Editing a minibinder against a Bacillota diphosphokinase

The surface this binder covers is a stretch rich in lysine and arginine that runs into a loop of tryptophan, glycine and proline. It belongs to 2-amino-4-hydroxy-6-hydroxymethyldihydropteridine diphosphokinase from Bacillota, an enzyme of folate synthesis. All structures and outcomes here are computed, and none is measured.

Target sequence: MNKVYLSLGSNLGDREENLKKAVYELSRWEGITLKKLSPIYETKPVGYLDQGMFLNIAAEVETDIEPYDFLKVINEIEKKLKRERIIRWGPRTIDIDILLYGNISLSSEILTIPHPRMWERAFVLIPLNDINPAIKKGDVYISDLIEKLPDKEGVTRYKKDWYKEV

Starting binder, 68 residues in three helices: GEEERREFLRILAEYFAVARRLLEAGEFSDELYDELVRLYLKLFVFMARDPEFKRIYDEELKKFEAEQ

Each design is made from the best one so far, called the reference, and compared with it. The starting binder is the first reference. Edits are always to the binder, and residues belong to the binder unless identified as the target's.

1. On a budget that covers only predicted gains in binding, does F28W with F44A qualify? Result: It doesn't; predicted binding is flat. Loop residue F28 rests against target K79, K82 and R83, whose long side chains can cushion a ring. Tryptophan keeps these contacts and also reaches target I86. Position 44, in helix 2, has no lasting contact with either side chain. The reference stays.

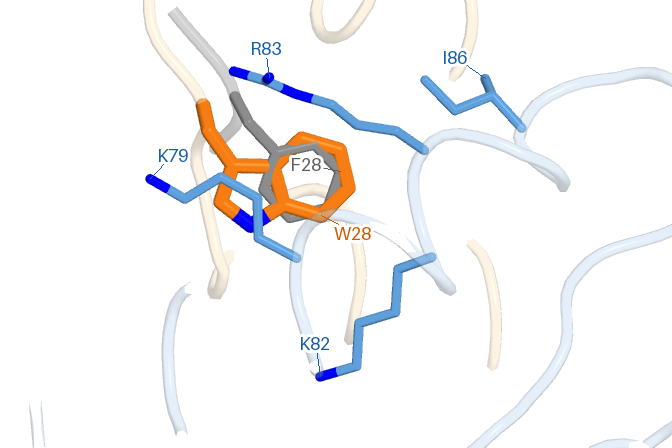
F28W beside target K79, K82, R83 and I86, with the old side chain gray, the new one orange and target residues blue. Each close-up shows one of several predicted models, with close polar atoms joined by dashes; some don't hold up in repeat predictions, and the text doesn't count them.

2. If F28W and Y33D are introduced, does predicted binding go down? Result: Yes, it drops sharply, and no reliable pose emerges. In the reference, Y33 of helix 2 hydrogen-bonds to the backbone of target K82, R85 and R92 and lies against target K82, I86 and P91. Aspartate is short and charged, a poor substitute for that ring. Since design 1 tolerates W28, suspicion falls on Y33D.

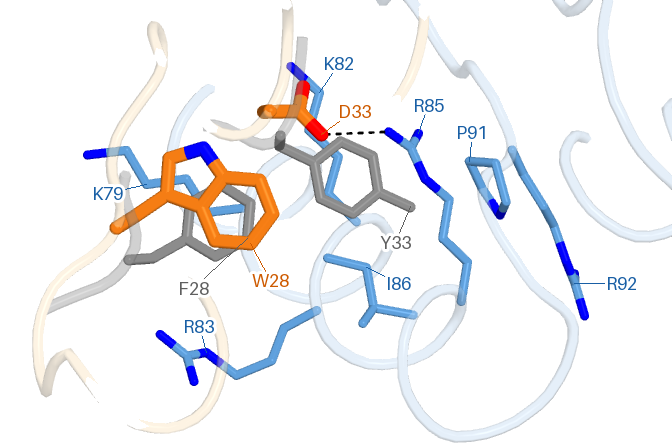
Y33D and F28W with target K79, K82, R83, R85, I86, P91 and R92.

3. Will Y57D with E65K let the binder engage the target more strongly in the model? Result: No, far less strongly, with no dependable pose. Both sit in helix 3, where Y57 grazes target G90 and E65 leans on target I87. Lysine may be repelled by nearby target R88, or losing the tyrosine may unsettle the helix. The pair cannot separate these explanations.

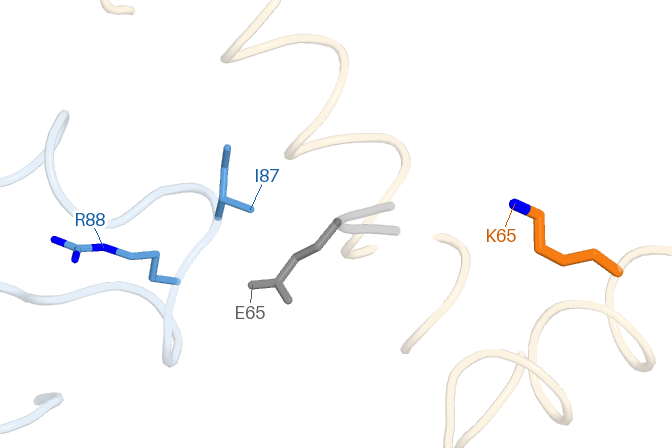
E65K, laid onto the earlier design's pose, with target I87 and R88.

4. Is Y33I with Y57I predicted to be affinity-enhancing, affinity-reducing or neutral? Result: Strongly affinity-reducing, and the binder cannot be placed with confidence. Isoleucine is hydrophobic but lacks the reach and the hydroxyl with which Y33 meets the target backbone. That is a plausible cause, though the loss of Y57 may contribute.

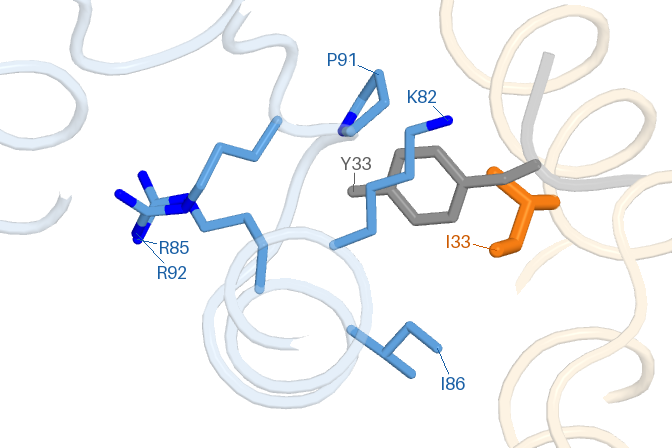
Y33I with target K82, R85, I86, P91 and R92.

5. Would Y33S be a step backward for this binder? Result: Yes, predicted binding worsens greatly, and no trustworthy pose remains. This single edit isolates position 33. Serine keeps a hydroxyl, but probably holds it too far from the target backbone, and it has no ring to cover target I86 and P91. Together with the aspartate and isoleucine designs, this suggests a need for a long aromatic side chain with a polar tip.

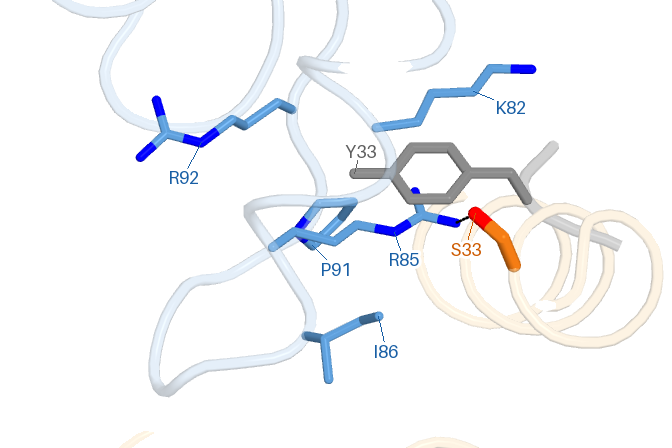
Y33S with target K82, R85, I86, P91 and R92.

6. Is there any predicted binding benefit from L41Y? Result: No benefit, no harm. L41, in helix 2, only brushes target L12 and Q51. Tyrosine settles against target L12 and hydrogen-bonds to target N11, including its backbone. Bonds at the rim of an interface may do little more than replace bonds to water. The starting binder remains the reference.

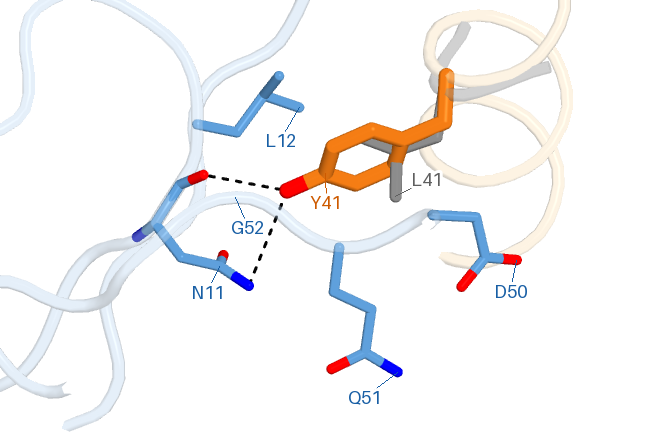
L41Y with target N11, L12, D50, Q51 and G52.

7. If only predicted improvements earn a place, does Y40A qualify? Result: It doesn't; computed binding is about level. Y40, in helix 2, covers target L12, G90 and P91, whereas alanine retains only the proline. Neighbouring L41 now meets target L12, which may make up for the missing ring.

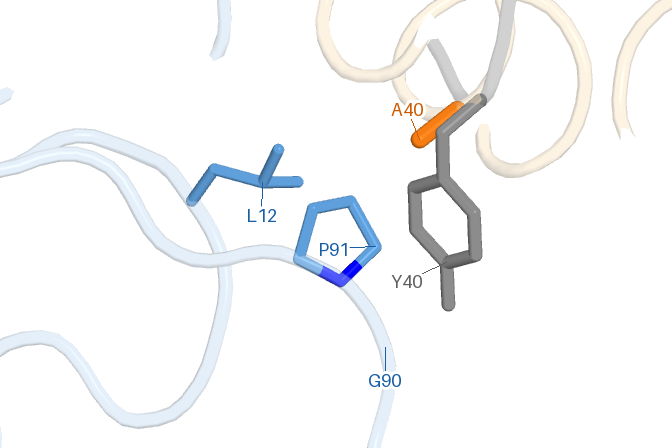
Y40A with target L12, G90 and P91.

8. Does predicted binding fall if F28A and E65Y go in together? Result: Yes, steeply, and the model offers no credible pose. Alanine removes the ring lying on target K79, K82 and R83, while tyrosine replaces the acid beside target I87 and R88. Either could be responsible.

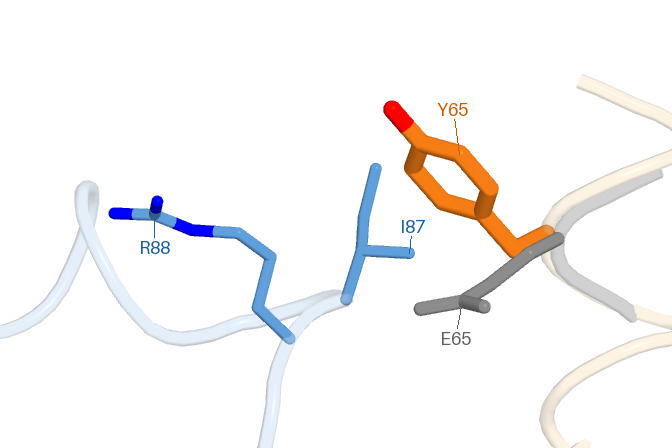
E65Y, laid onto the earlier design's pose, with target I87 and R88.

9. Will F16E with L61G give stronger modelled engagement? Result: Yes, stronger. F16, in helix 1, has no persistent contact, and L61, in helix 3, skims target I87. Afterwards E16 lies against target W89 and G61 lightly touches it. Binder L12 and Y15 also close around that tryptophan, and Y15 hydrogen-bonds to the backbone of target G90. Meanwhile Y33 loses its bonds to the backbone of target K82 and R85, and E65 leaves target I87. Removing two bulky side chains may make room for the target's indole ring, though neither edit can be credited alone. This design becomes the reference.

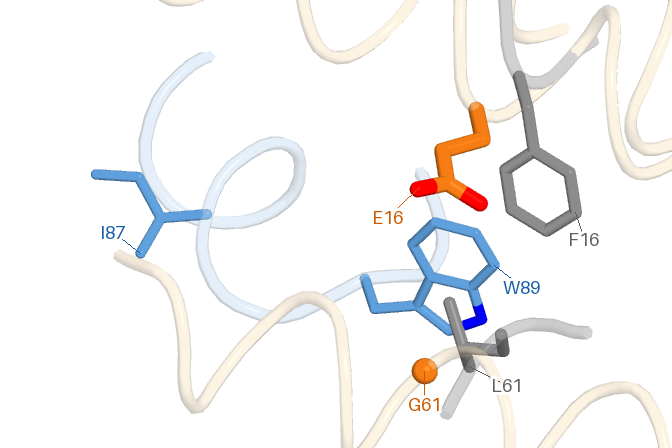
L61G and F16E with target I87 and W89.

10. Which predicted class fits L23I: affinity-enhancing, affinity-reducing or neutral? Result: Affinity-reducing, by a wide margin. L23, in helix 1, spans target I86 and I87, but isoleucine, which branches closer to the backbone, reaches only I86. V37 also loses target L12. F28 gains target I86 and E65 bonds to the backbone of target W89, evidently without compensating. Shape seems to matter here as well as hydrophobicity.

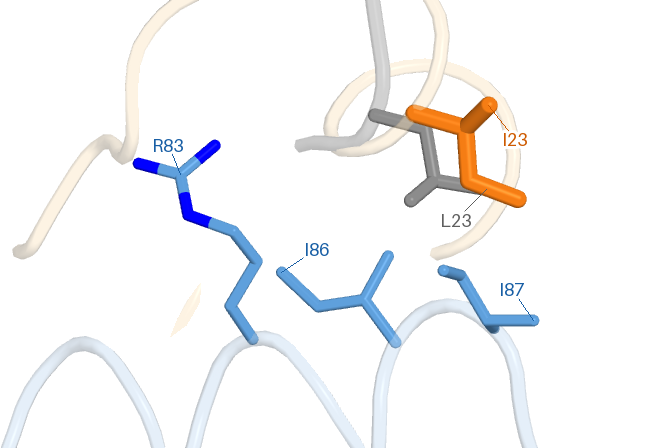
L23I with target R83, I86 and I87.

11. Would V45Y set this binder back? Result: Yes, predicted binding worsens. Neither valine nor tyrosine at this helix 2 position stays in touch with the target, so the contacts do not explain the decline.

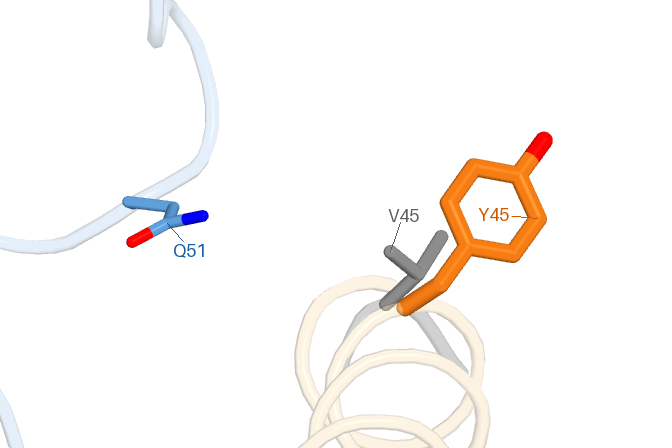
V45Y with target Q51.

12. Does G26K bring any binding benefit? Result: Yes, a predicted benefit. Position 26 lies in the loop between helices 1 and 2, and neither residue makes lasting contact with the target. Lysine might restrict the loop that carries F28, but the contacts offer no explanation. This design is the new reference.

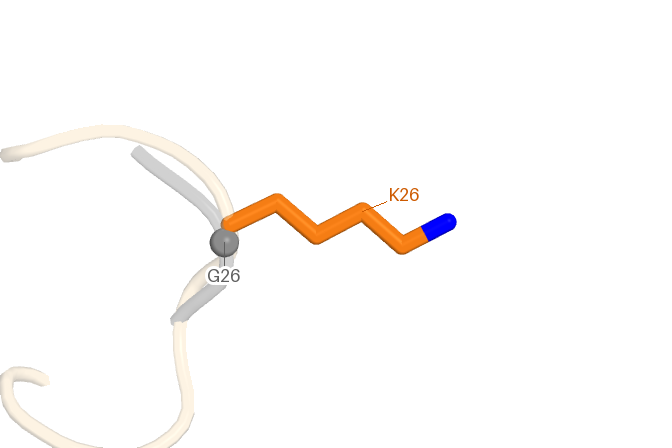
G26K, with no target residue close enough to be drawn.

13. With room only for edits predicted to improve binding, does L41E qualify? Result: It doesn't; predicted binding goes down. In the current reference L41 rests on target Q51, and glutamate gives up that contact. The backbone hydrogen bonds from L22 and L23 to target R83 disappear too. Since tyrosine is tolerated in design 6, this position may prefer an uncharged side chain, perhaps because target D50 is nearby.

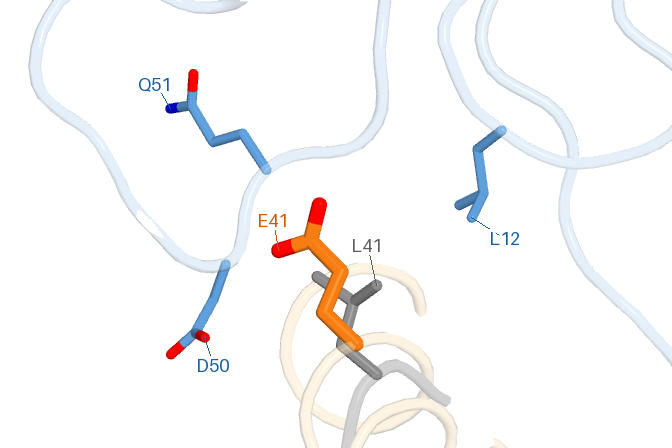
L41E with target L12, D50 and Q51.

14. If A19D is introduced, does computed binding drop? Result: No, it holds steady. A19, in helix 1, makes glancing contact with target I86, and aspartate has no consistent partner. The binder adopts a different pose, however, so this is weak evidence that the original arrangement accepts a charge here. The reference is unchanged.

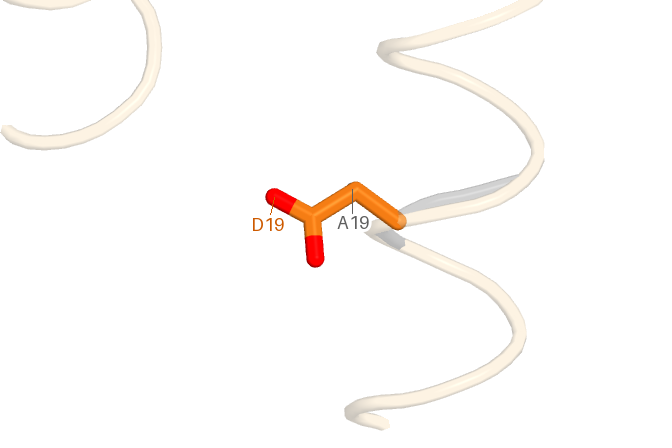
A19D, with the old binder laid onto the new pose and no target residue close enough to be drawn.

15. Is L36W expected to let the binder engage more strongly? Result: Yes, more strongly. L36, in helix 2, only just reaches target I86 and P91. Tryptophan spreads across target R85, I86, G90 and P91, probably filling space that leucine leaves open, and its flat face suits proline and exposed backbone. Y33 gives up target I86 and Y15 loses its bond to target G90, apparently an acceptable trade. This design takes over as the reference.

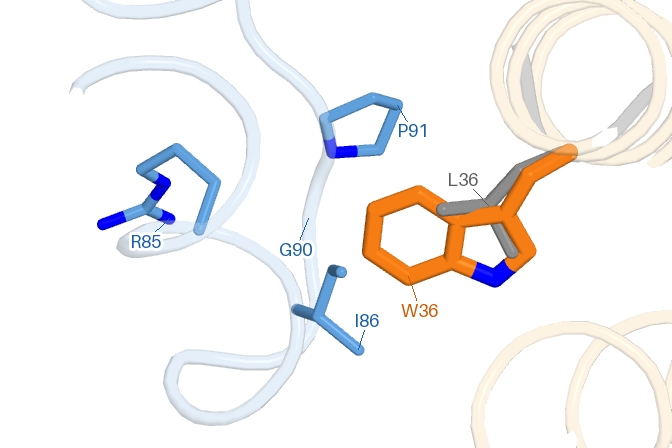
L36W with target R85, I86, G90 and P91.

16. In predicted terms, is L12F with F28I affinity-enhancing, affinity-reducing or neutral? Result: Heavily affinity-reducing. Binder position 12, in helix 1, meets target W89 with either side chain. I28 keeps target K82 but loses target K79 and R83. L22 loses its backbone bond to target R83, and Y33 and V37 leave target P91. New contacts, including a salt bridge from E27 to target K79, do not offset this. The missing ring at 28 is the likelier cause, although L12F is not tested alone.

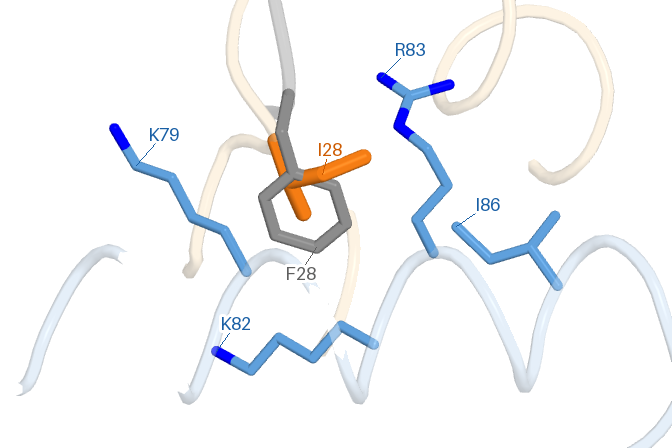
F28I with target K79, K82, R83 and I86.

The best overall is design 15, which carries F16E, G26K, L36W and L61G. It has a confidently modelled interface and is predicted to bind far better than the start.

Final sequence: GEEERREFLRILAEYEAVARRLLEAKEFSDELYDEWVRLYLKLFVFMARDPEFKRIYDEEGKKFEAEQ

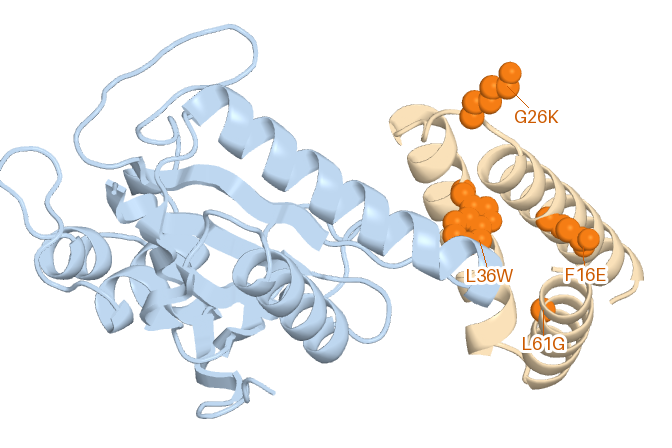
The final complex, with the target pale blue, the binder pale orange and side chains that differ from the start as orange spheres.

The predictions favor a binder that covers target K79 through R92 with well-fitted, largely aromatic side chains. They favor tyrosine at 33 to reach the target backbone, tryptophan at 36 over target I86 and P91, and leucine at 23 across target I86 and I87. A ring at 28 appears to suit target K79, K82 and R83, though that evidence comes from paired edits.

They also favor room for target W89. With E16 and G61 introduced together, the final model surrounds it with binder L12, Y15, E16, Y57, E60 and F64, while E65 forms a salt bridge with target R88. Lysine at 26 is favored for reasons the contacts do not show.

The predictions argue against shortening Y33, isoleucine at 23, glutamate at 41 and tyrosine at 45, and less certainly against replacing Y57, E65 or the ring at 28. On the starting binder, removing the ring at 40 or adding hydrogen bonds at 41 makes little predicted difference.